Interviewer: What is the target, and where is the site?

Designer: It is eL18, a protein of the large ribosomal subunit. The site spans helices, strands and loops, mixing hydrophobic, polar and charged side chains. All structures and binding effects discussed here are predicted by computation, not measured.

Interviewer: The target sequence is: MAKKIRKTNPVLVQLVRYLKIKSHENNAPIWKDIAERLERPLKNWANVNISRIERYANENEVVIVPGKVLSCGDLSKKITIAAWSFSKKAREKIEKAGGRCISIEQLVEENPEGKNVRIIG

The starting nanobody, numbered sequentially along its chain, is: EVQLVESGGGLVQPGGSLTLSCAASGFTLETFTLAWYRQAPGKKRELVAFIGFEGTANYMDSVKGRFTISRDNAKNSVYLQMNSLRAEDTAVYYCAALNPNTLELSWGQGTLVTVSS

A model of the two together, with the target as the first chain:
Amino acid sequence: MAKKIRKTNPVLVQLVRYLKIKSHENNAPIWKDIAERLERPLKNWANVNISRIERYANENEVVIVPGKVLSCGDLSKKITIAAWSFSKKAREKIEKAGGRCISIEQLVEENPEGKNVRIIG
Amino acid sequence: EVQLVESGGGLVQPGGSLTLSCAASGFTLETFTLAWYRQAPGKKRELVAFIGFEGTANYMDSVKGRFTISRDNAKNSVYLQMNSLRAEDTAVYYCAALNPNTLELSWGQGTLVTVSS
Repeated sequence: MAKKIRKTNPVLVQLVRYLKIKSHENNAPIWKDIAERLERPLKNWANVNISRIERYANENEVVIVPGKVLSCGDLSKKITIAAWSFSKKAREKIEKAGGRCISIEQLVEENPEGKNVRIIG
Repeated sequence: EVQLVESGGGLVQPGGSLTLSCAASGFTLETFTLAWYRQAPGKKRELVAFIGFEGTANYMDSVKGRFTISRDNAKNSVYLQMNSLRAEDTAVYYCAALNPNTLELSWGQGTLVTVSS
């Protein structure tokens, strides 16, 4: 039974609350799923290299990573990726391929119903 | 060696405006979530606003529409524009940077804002 870090990090607590509210408001279970993953201890969060994104995502897809996007590998596909954080090199590689690096909150604002979003991690 | 330094606090009348600034040294803010907190006398420090790495801002309800958070990665700085100030906005304001890898907050020393006639 891992202790959640929500009280020691108000930014994370607010993101988790926002996701749960939006999941209910939009009948979009994906946002609750992401919220629950982010409530887990940091060691259990996704750490996803761009090589894994290139392998599993399709051109022009929208991907959400409930954790950190790391820079190993190459990305040739134009993909919009939402995550908690990106390494600087990962952002550069994604943007060089024509994609976007956005926050999880921004993805919910753009796509409240969570349709056609692939979870990697 | 890693520091956040706030400036711009002071005494202001109700309805007035102030701009708070926070500059980082010893590290680059580019990938961090940046925030302003405040602590009024006798109260716990509370989050006022934060801005993500891509520039999306979020505000507590009591300051929404009156305060604007912004960041300038080239100047390694974050700002809080405070308009229509009220007595209840009186507090020490703290700049904070959230390390996305460790979830630890780095804090500035604070700058006092007093809203009084």

What does p.Pro100Val/p.Thr102Val do in its CDR3 loop?

Designer: Predicted affinity is lower than for the start, which stays the reference, our best design so far. Neither has a reliable pose, so contacts cannot explain the difference.

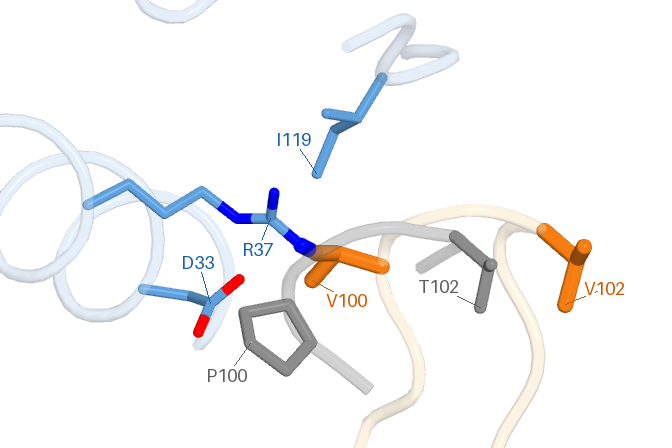
The p.Pro100Val/p.Thr102Val mutations, with the old binder overlaid on the new pose, old side chains gray, new ones orange, and target Asp33, Arg37 and Ile119 blue. Dashes in these pictures mark polar contacts in a single prediction; only those that persist from model to model count as bonds in the text.

Interviewer: And p.Pro100Arg/p.Asn101Glu?

Designer: Predicted affinity is far higher, and this becomes the reference. A defined pose appears: binder Arg100 lies against target Trp84, makes backbone hydrogen bonds with it, and forms a salt bridge with target Glu105. Binder Glu101 hydrogen-bonds to target Lys68 through its own backbone, and to the backbone of target Ser87. Arginine's long, positive side chain plausibly suits an aromatic ring near an acid, though neither mutation is isolated.

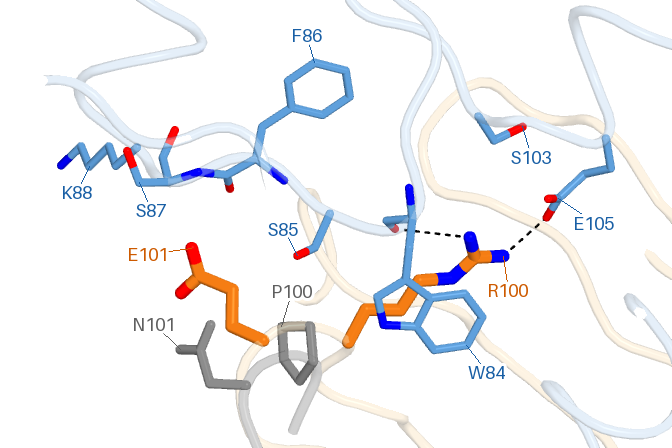
The p.Pro100Arg/p.Asn101Glu mutations near target Trp84, Ser87 and Glu105.

Interviewer: What about shortening two acids with p.Glu54Asp/p.Glu101Asp?

Designer: That lowers predicted affinity. In CDR2, Asp54 keeps the hydrogen bonds to target Ser103 but leaves Gln106, while binder Asp101 forms a salt bridge with target Lys68 and a hydrogen bond to Ser85. The pose shifts, and lost contacts with target Pro10, Gln14 and Cys101 may outweigh the gains.

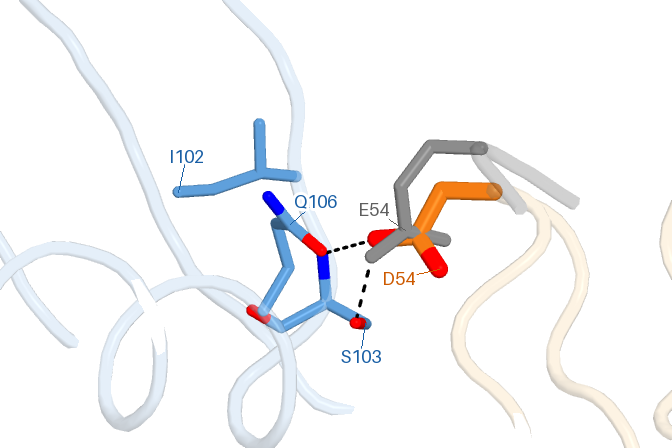
The p.Glu54Asp mutation beside target Ile102, Ser103 and Gln106.

Interviewer: How does p.Thr31Tyr/p.Gly52Thr fare?

Designer: It gives much higher predicted affinity, so both mutations join the reference. Neither old residue had a steady contact. Now Tyr31 in CDR1 rests against target Arg91, and Thr52 in CDR2 against target Ser103 and Glu105. Binder Phe50 and Glu101 also gain packing. The larger side chains probably fill unused space, but their shares cannot be separated.

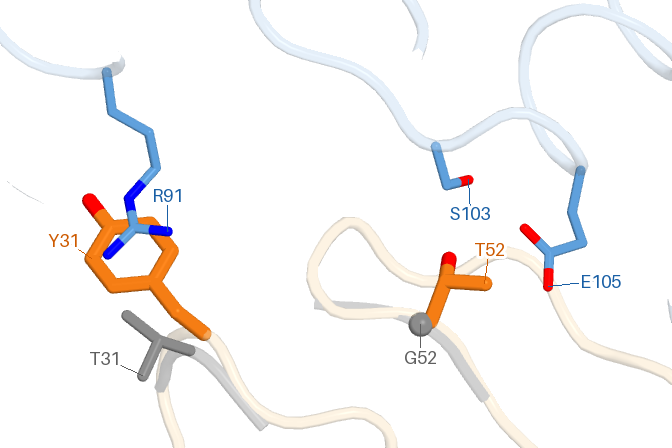
The p.Thr31Tyr/p.Gly52Thr mutations with target Arg91, Ser103 and Glu105.

Interviewer: What follows from p.Glu54Asn/p.Leu103Ile?

Designer: Lower predicted affinity. Binder Asn54 hydrogen-bonds to target Ser103 and Gln106 but misses the Ser103 backbone, and binder Thr56 loses its bond to Gln106. In CDR3, Ile103 touches target Trp84 but not Leu42, whereas leucine reaches both. Either mutation could be responsible.

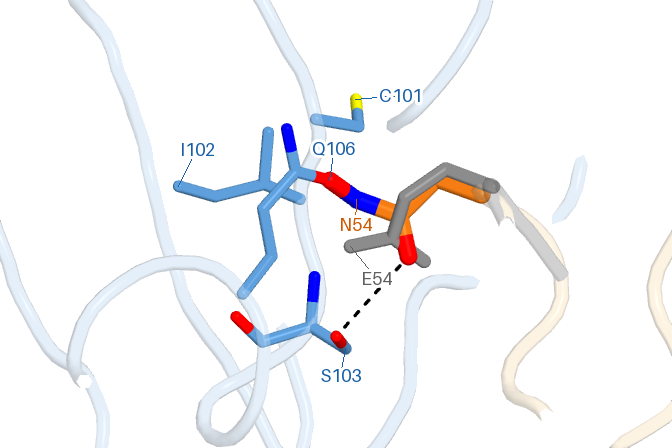
The p.Glu54Asn mutation near target Ser103 and Gln106.

Interviewer: And p.Glu54Arg/p.Glu101Leu?

Designer: Predicted affinity is far lower. The pose moves, with binder Arg54 leaving target Ser103 for Tyr18 and Glu109, and binder Leu101 leaving target Lys68 and Ser87 for the patch around Phe86. Binder Tyr31 and Leu47 lose their packing. The two glutamates may help hold the reference orientation.

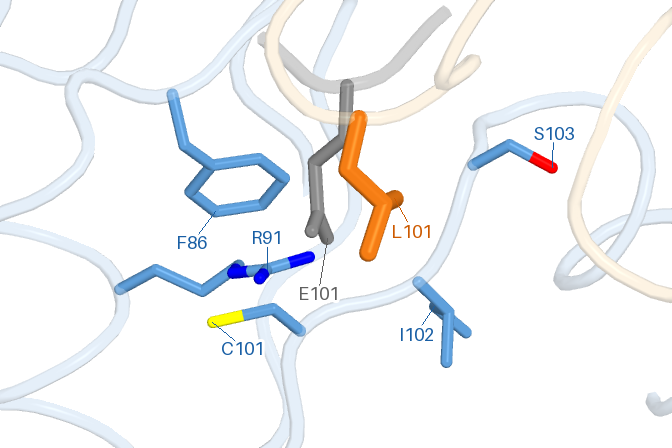
The p.Glu101Leu mutation near target Phe86, Cys101 and Ile102, with the old binder overlaid on the new pose.

Interviewer: What happens with p.Arg100His/p.Leu103Phe?

Designer: This round comes out much lower in predicted affinity. Binder His100 still engages target Trp84, but the salt bridge to Glu105 is gone. Binder Phe103 adds contacts with target Arg6, Asn9 and Trp45. Broader packing apparently cannot make up for a shorter, mostly neutral histidine, though phenylalanine may carry its own cost.

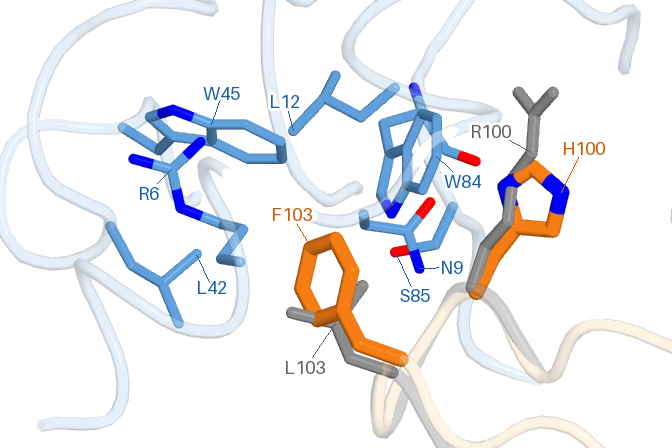
The p.Arg100His/p.Leu103Phe mutations with target Leu42, Trp45 and Trp84.

Interviewer: How about p.Asn58Ser/p.Arg100Asn?

Designer: Predicted affinity falls sharply, and no dependable pose remains. In the reference, CDR2's Asn58 hydrogen-bonds to target Gln14. Serine may be too short for that, and asparagine lacks the charge to replace Arg100's salt bridge.

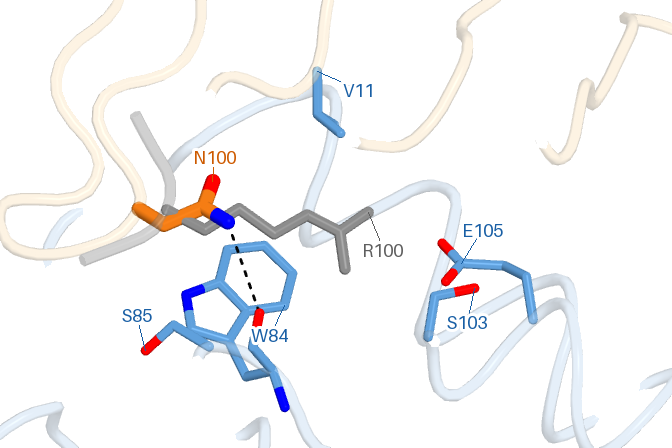
The p.Arg100Asn mutation near target Trp84 and Glu105.

Interviewer: What does p.Thr56Ala/p.Arg100Gly give?

Designer: Far lower predicted affinity, with the binder's placement uncertain. Alanine lacks the hydroxyl that lets CDR2's Thr56 bond to target Gln106, and glycine removes the side chain spanning target Trp84 and Glu105. Both losses could matter.

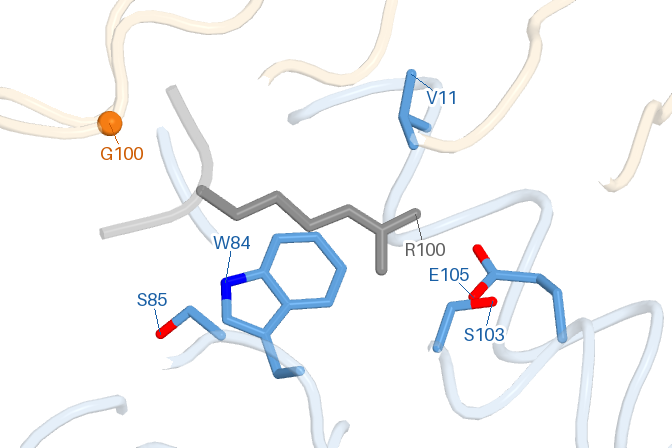
The p.Arg100Gly mutation near target Trp84 and Glu105, with the variant overlaid on the reference pose.

Interviewer: And p.Phe53Ile/p.Leu98Trp?

Designer: Predicted affinity is again much lower, without a trustworthy pose. In the reference, CDR2's Phe53 covers target Ile102 and Ser103, while CDR3's Leu98 meets target Val11 and Trp84. The replacements are still hydrophobic, which suggests that shape matters at one or both positions.

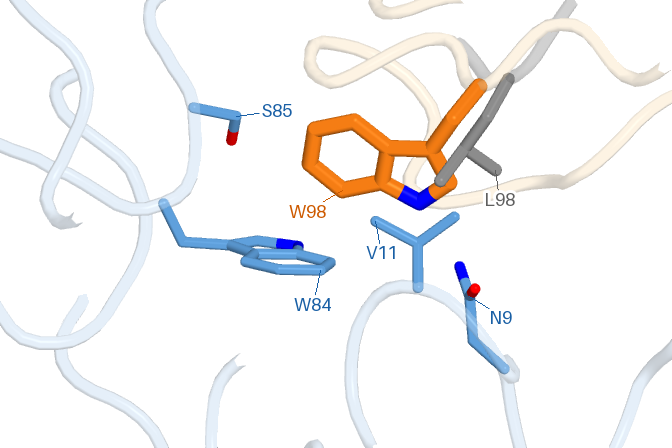
The p.Leu98Trp mutation beside target Val11 and Trp84.

Interviewer: What about two aromatics, p.Thr52Tyr/p.Arg100Phe?

Designer: They leave predicted affinity far lower. Binder Tyr52 keeps threonine's partners and adds a hydrogen bond to target Glu105. Binder Phe100, however, sits against target Lys68 and Ser85, giving up both Trp84 and the salt bridge. A ring seems a poor substitute for arginine here.

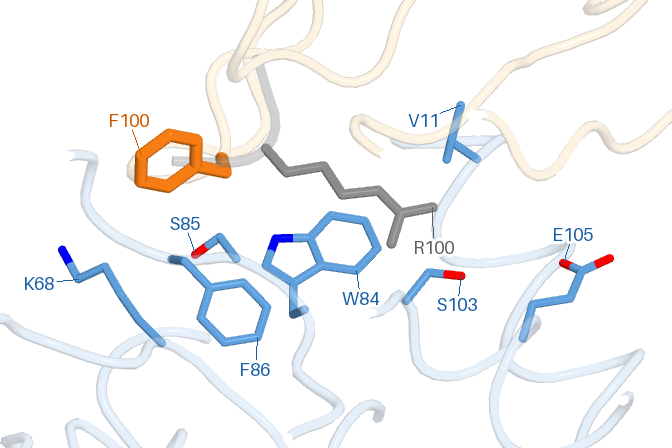
The p.Arg100Phe mutation with target Lys68, Trp84, Ser85 and Glu105.

Interviewer: How does p.Phe53Tyr/p.Arg100Asn compare?

Designer: Its predicted affinity is much lower, and there is no reliable pose to inspect. Losing arginine's contacts is a plausible cause, so this says little about the added hydroxyl at binder position 53.

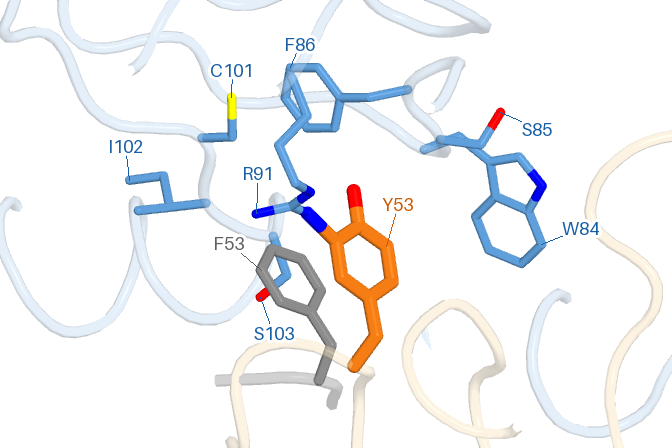
The p.Phe53Tyr mutation near target Phe86, Ile102 and Ser103.

Interviewer: What comes of p.Thr56Ser/p.Asn58Tyr?

Designer: Predicted affinity is lower. Binder Ser56 keeps the hydrogen bond to target Gln106 but loses threonine's packing. Binder Tyr58 trades target Gln14 for Tyr18, Glu105 and a hydrogen bond to Glu109. Threonine's methyl group or the Gln14 bond may be worth more than those new contacts.

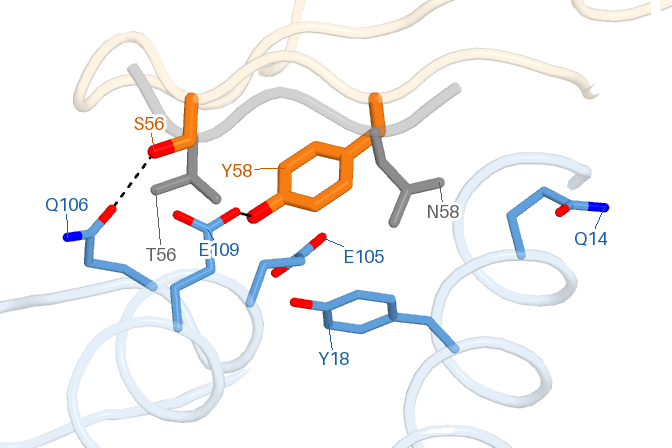
The p.Thr56Ser/p.Asn58Tyr mutations with target Gln14, Tyr18, Gln106 and Glu109.

Interviewer: And p.Glu54His/p.Tyr59Ser?

Designer: The prediction is far lower affinity, with no settled pose. Histidine may fail to reproduce binder Glu54's hydrogen bonds to target Ser103. Binder Tyr59 only grazes target Gln14, although it could support the nanobody's own structure.

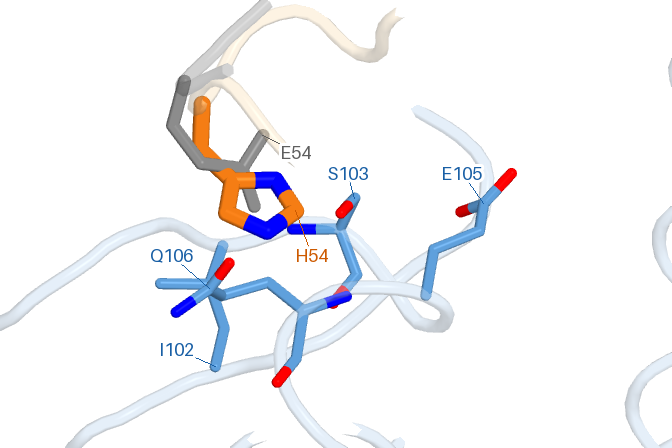
The p.Glu54His mutation near target Ser103 and Gln106, with the variant overlaid on the reference pose.

Interviewer: Where does p.Phe53Met/p.Arg100His land?

Designer: Far below the reference in predicted affinity. Its placement is too uncertain to read contacts from, but it removes both the ring against target Ile102 and the charge paired with target Glu105.

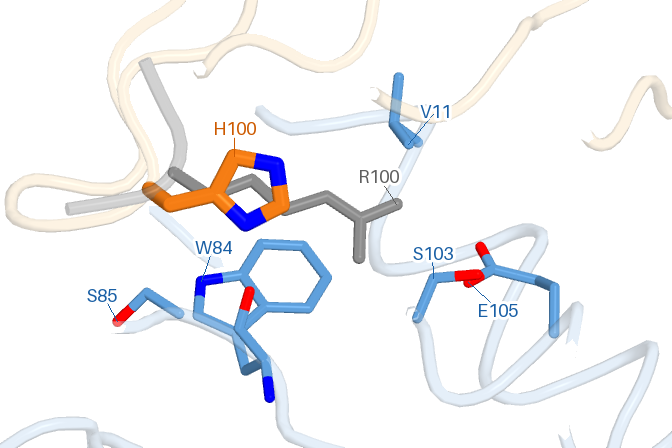
The p.Arg100His mutation beside target Trp84 and Glu105.

Interviewer: What about p.Tyr31Ile/p.Glu54Asp?

Designer: Predicted affinity is essentially unchanged, and the reference stays. Binder Ile31 loses target Arg91, while binder Asp54 preserves the contacts with target Ser103 and Gln106. Binder Leu98 and Glu101 shed some packing. This suggests that the tyrosine contact is dispensable, and that the earlier double aspartate suffers more from its change at position 101.

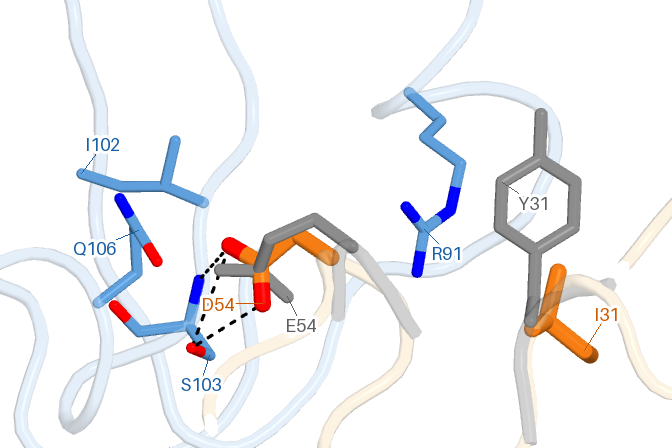
The p.Tyr31Ile/p.Glu54Asp mutations with target Arg91, Ser103 and Gln106.

Interviewer: And p.Tyr31Phe/p.Asn58Phe?

Designer: That pair lowers predicted affinity. Binder Phe31 still meets target Arg91, but binder Phe58 leaves target Gln14 for Tyr18 and Glu105, and binder Thr56 loses its packing. As with tyrosine, a ring at position 58 seems to fit less well than a small amide.

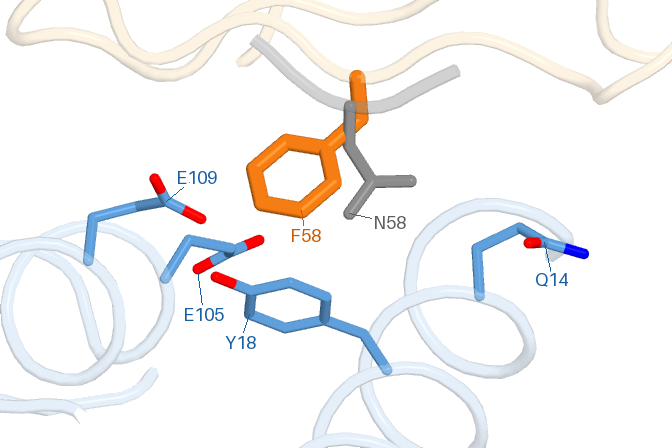
The p.Asn58Phe mutation near target Gln14, Tyr18 and Glu105.

Interviewer: What does p.Phe53Leu/p.Tyr59Asn do?

Designer: Predicted affinity is much lower. Binder Leu53 loses target Ile102 and Ser103 and merely brushes Arg91, while binder Thr56 loses packing against target Gln106. Position 59 stays marginal to the interface, so the missing ring at 53 is the likelier cause.

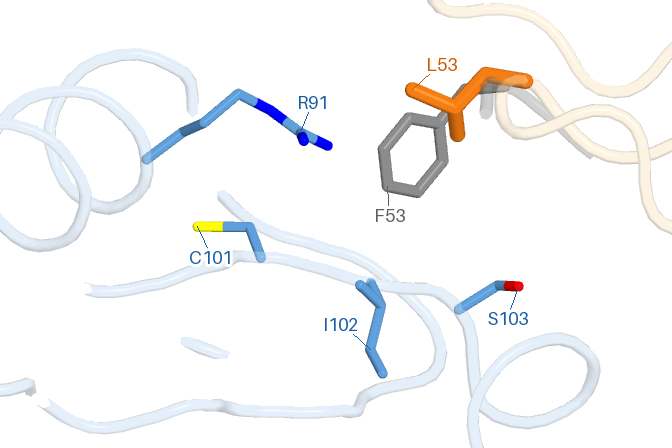
The p.Phe53Leu mutation with target Arg91, Ile102 and Ser103.

Interviewer: Which design is best overall?

Designer: The one carrying p.Thr31Tyr/p.Gly52Thr/p.Pro100Arg/p.Asn101Glu. It has a confidently modelled interface and far higher predicted affinity than the start. Its sequence is: EVQLVESGGGLVQPGGSLTLSCAASGFTLEYFTLAWYRQAPGKKRELVAFITFEGTANYMDSVKGRFTISRDNAKNSVYLQMNSLRAEDTAVYYCAALNRETLELSWGQGTLVTVSS

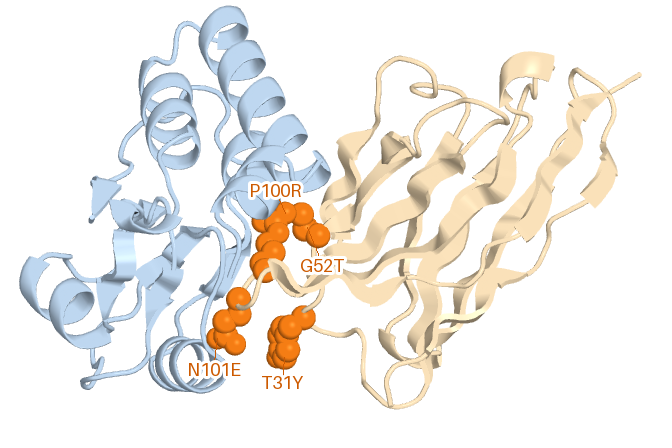
The whole final complex, with the target pale blue, the binder pale orange, and side chains that differ from the start as orange spheres.

Interviewer: So what does this target want from a binder?

Designer: In CDR3, the predictions favor arginine at 100, long enough to lie against target Trp84 and charged to pair with Glu105. Around it they favor glutamate at 101, by target Lys68 and Ser87, and leucines at 98 and 103 against the hydrophobic patch of target Val11, Leu42 and Trp84.

In CDR2, they favor threonines at 52 and 56 for close packing, phenylalanine at 53 over target Ile102, an acid at 54 to hydrogen-bond with target Ser103, and asparagine at 58 for target Gln14. Position 31 in CDR1 looks more tolerant. The framework adds contacts that no mutation tests directly, including binder Tyr37 and Leu47 against target Pro10, and binder Asp61 paired with target Arg17.

The predictions disfavor replacing binder Arg100 or Phe53, removing the acid at 54, and putting a ring at 58. Because the mutations come in pairs, each preference is an inference, but extra contacts repeatedly fail to raise predicted affinity when they come at the expense of this polar network.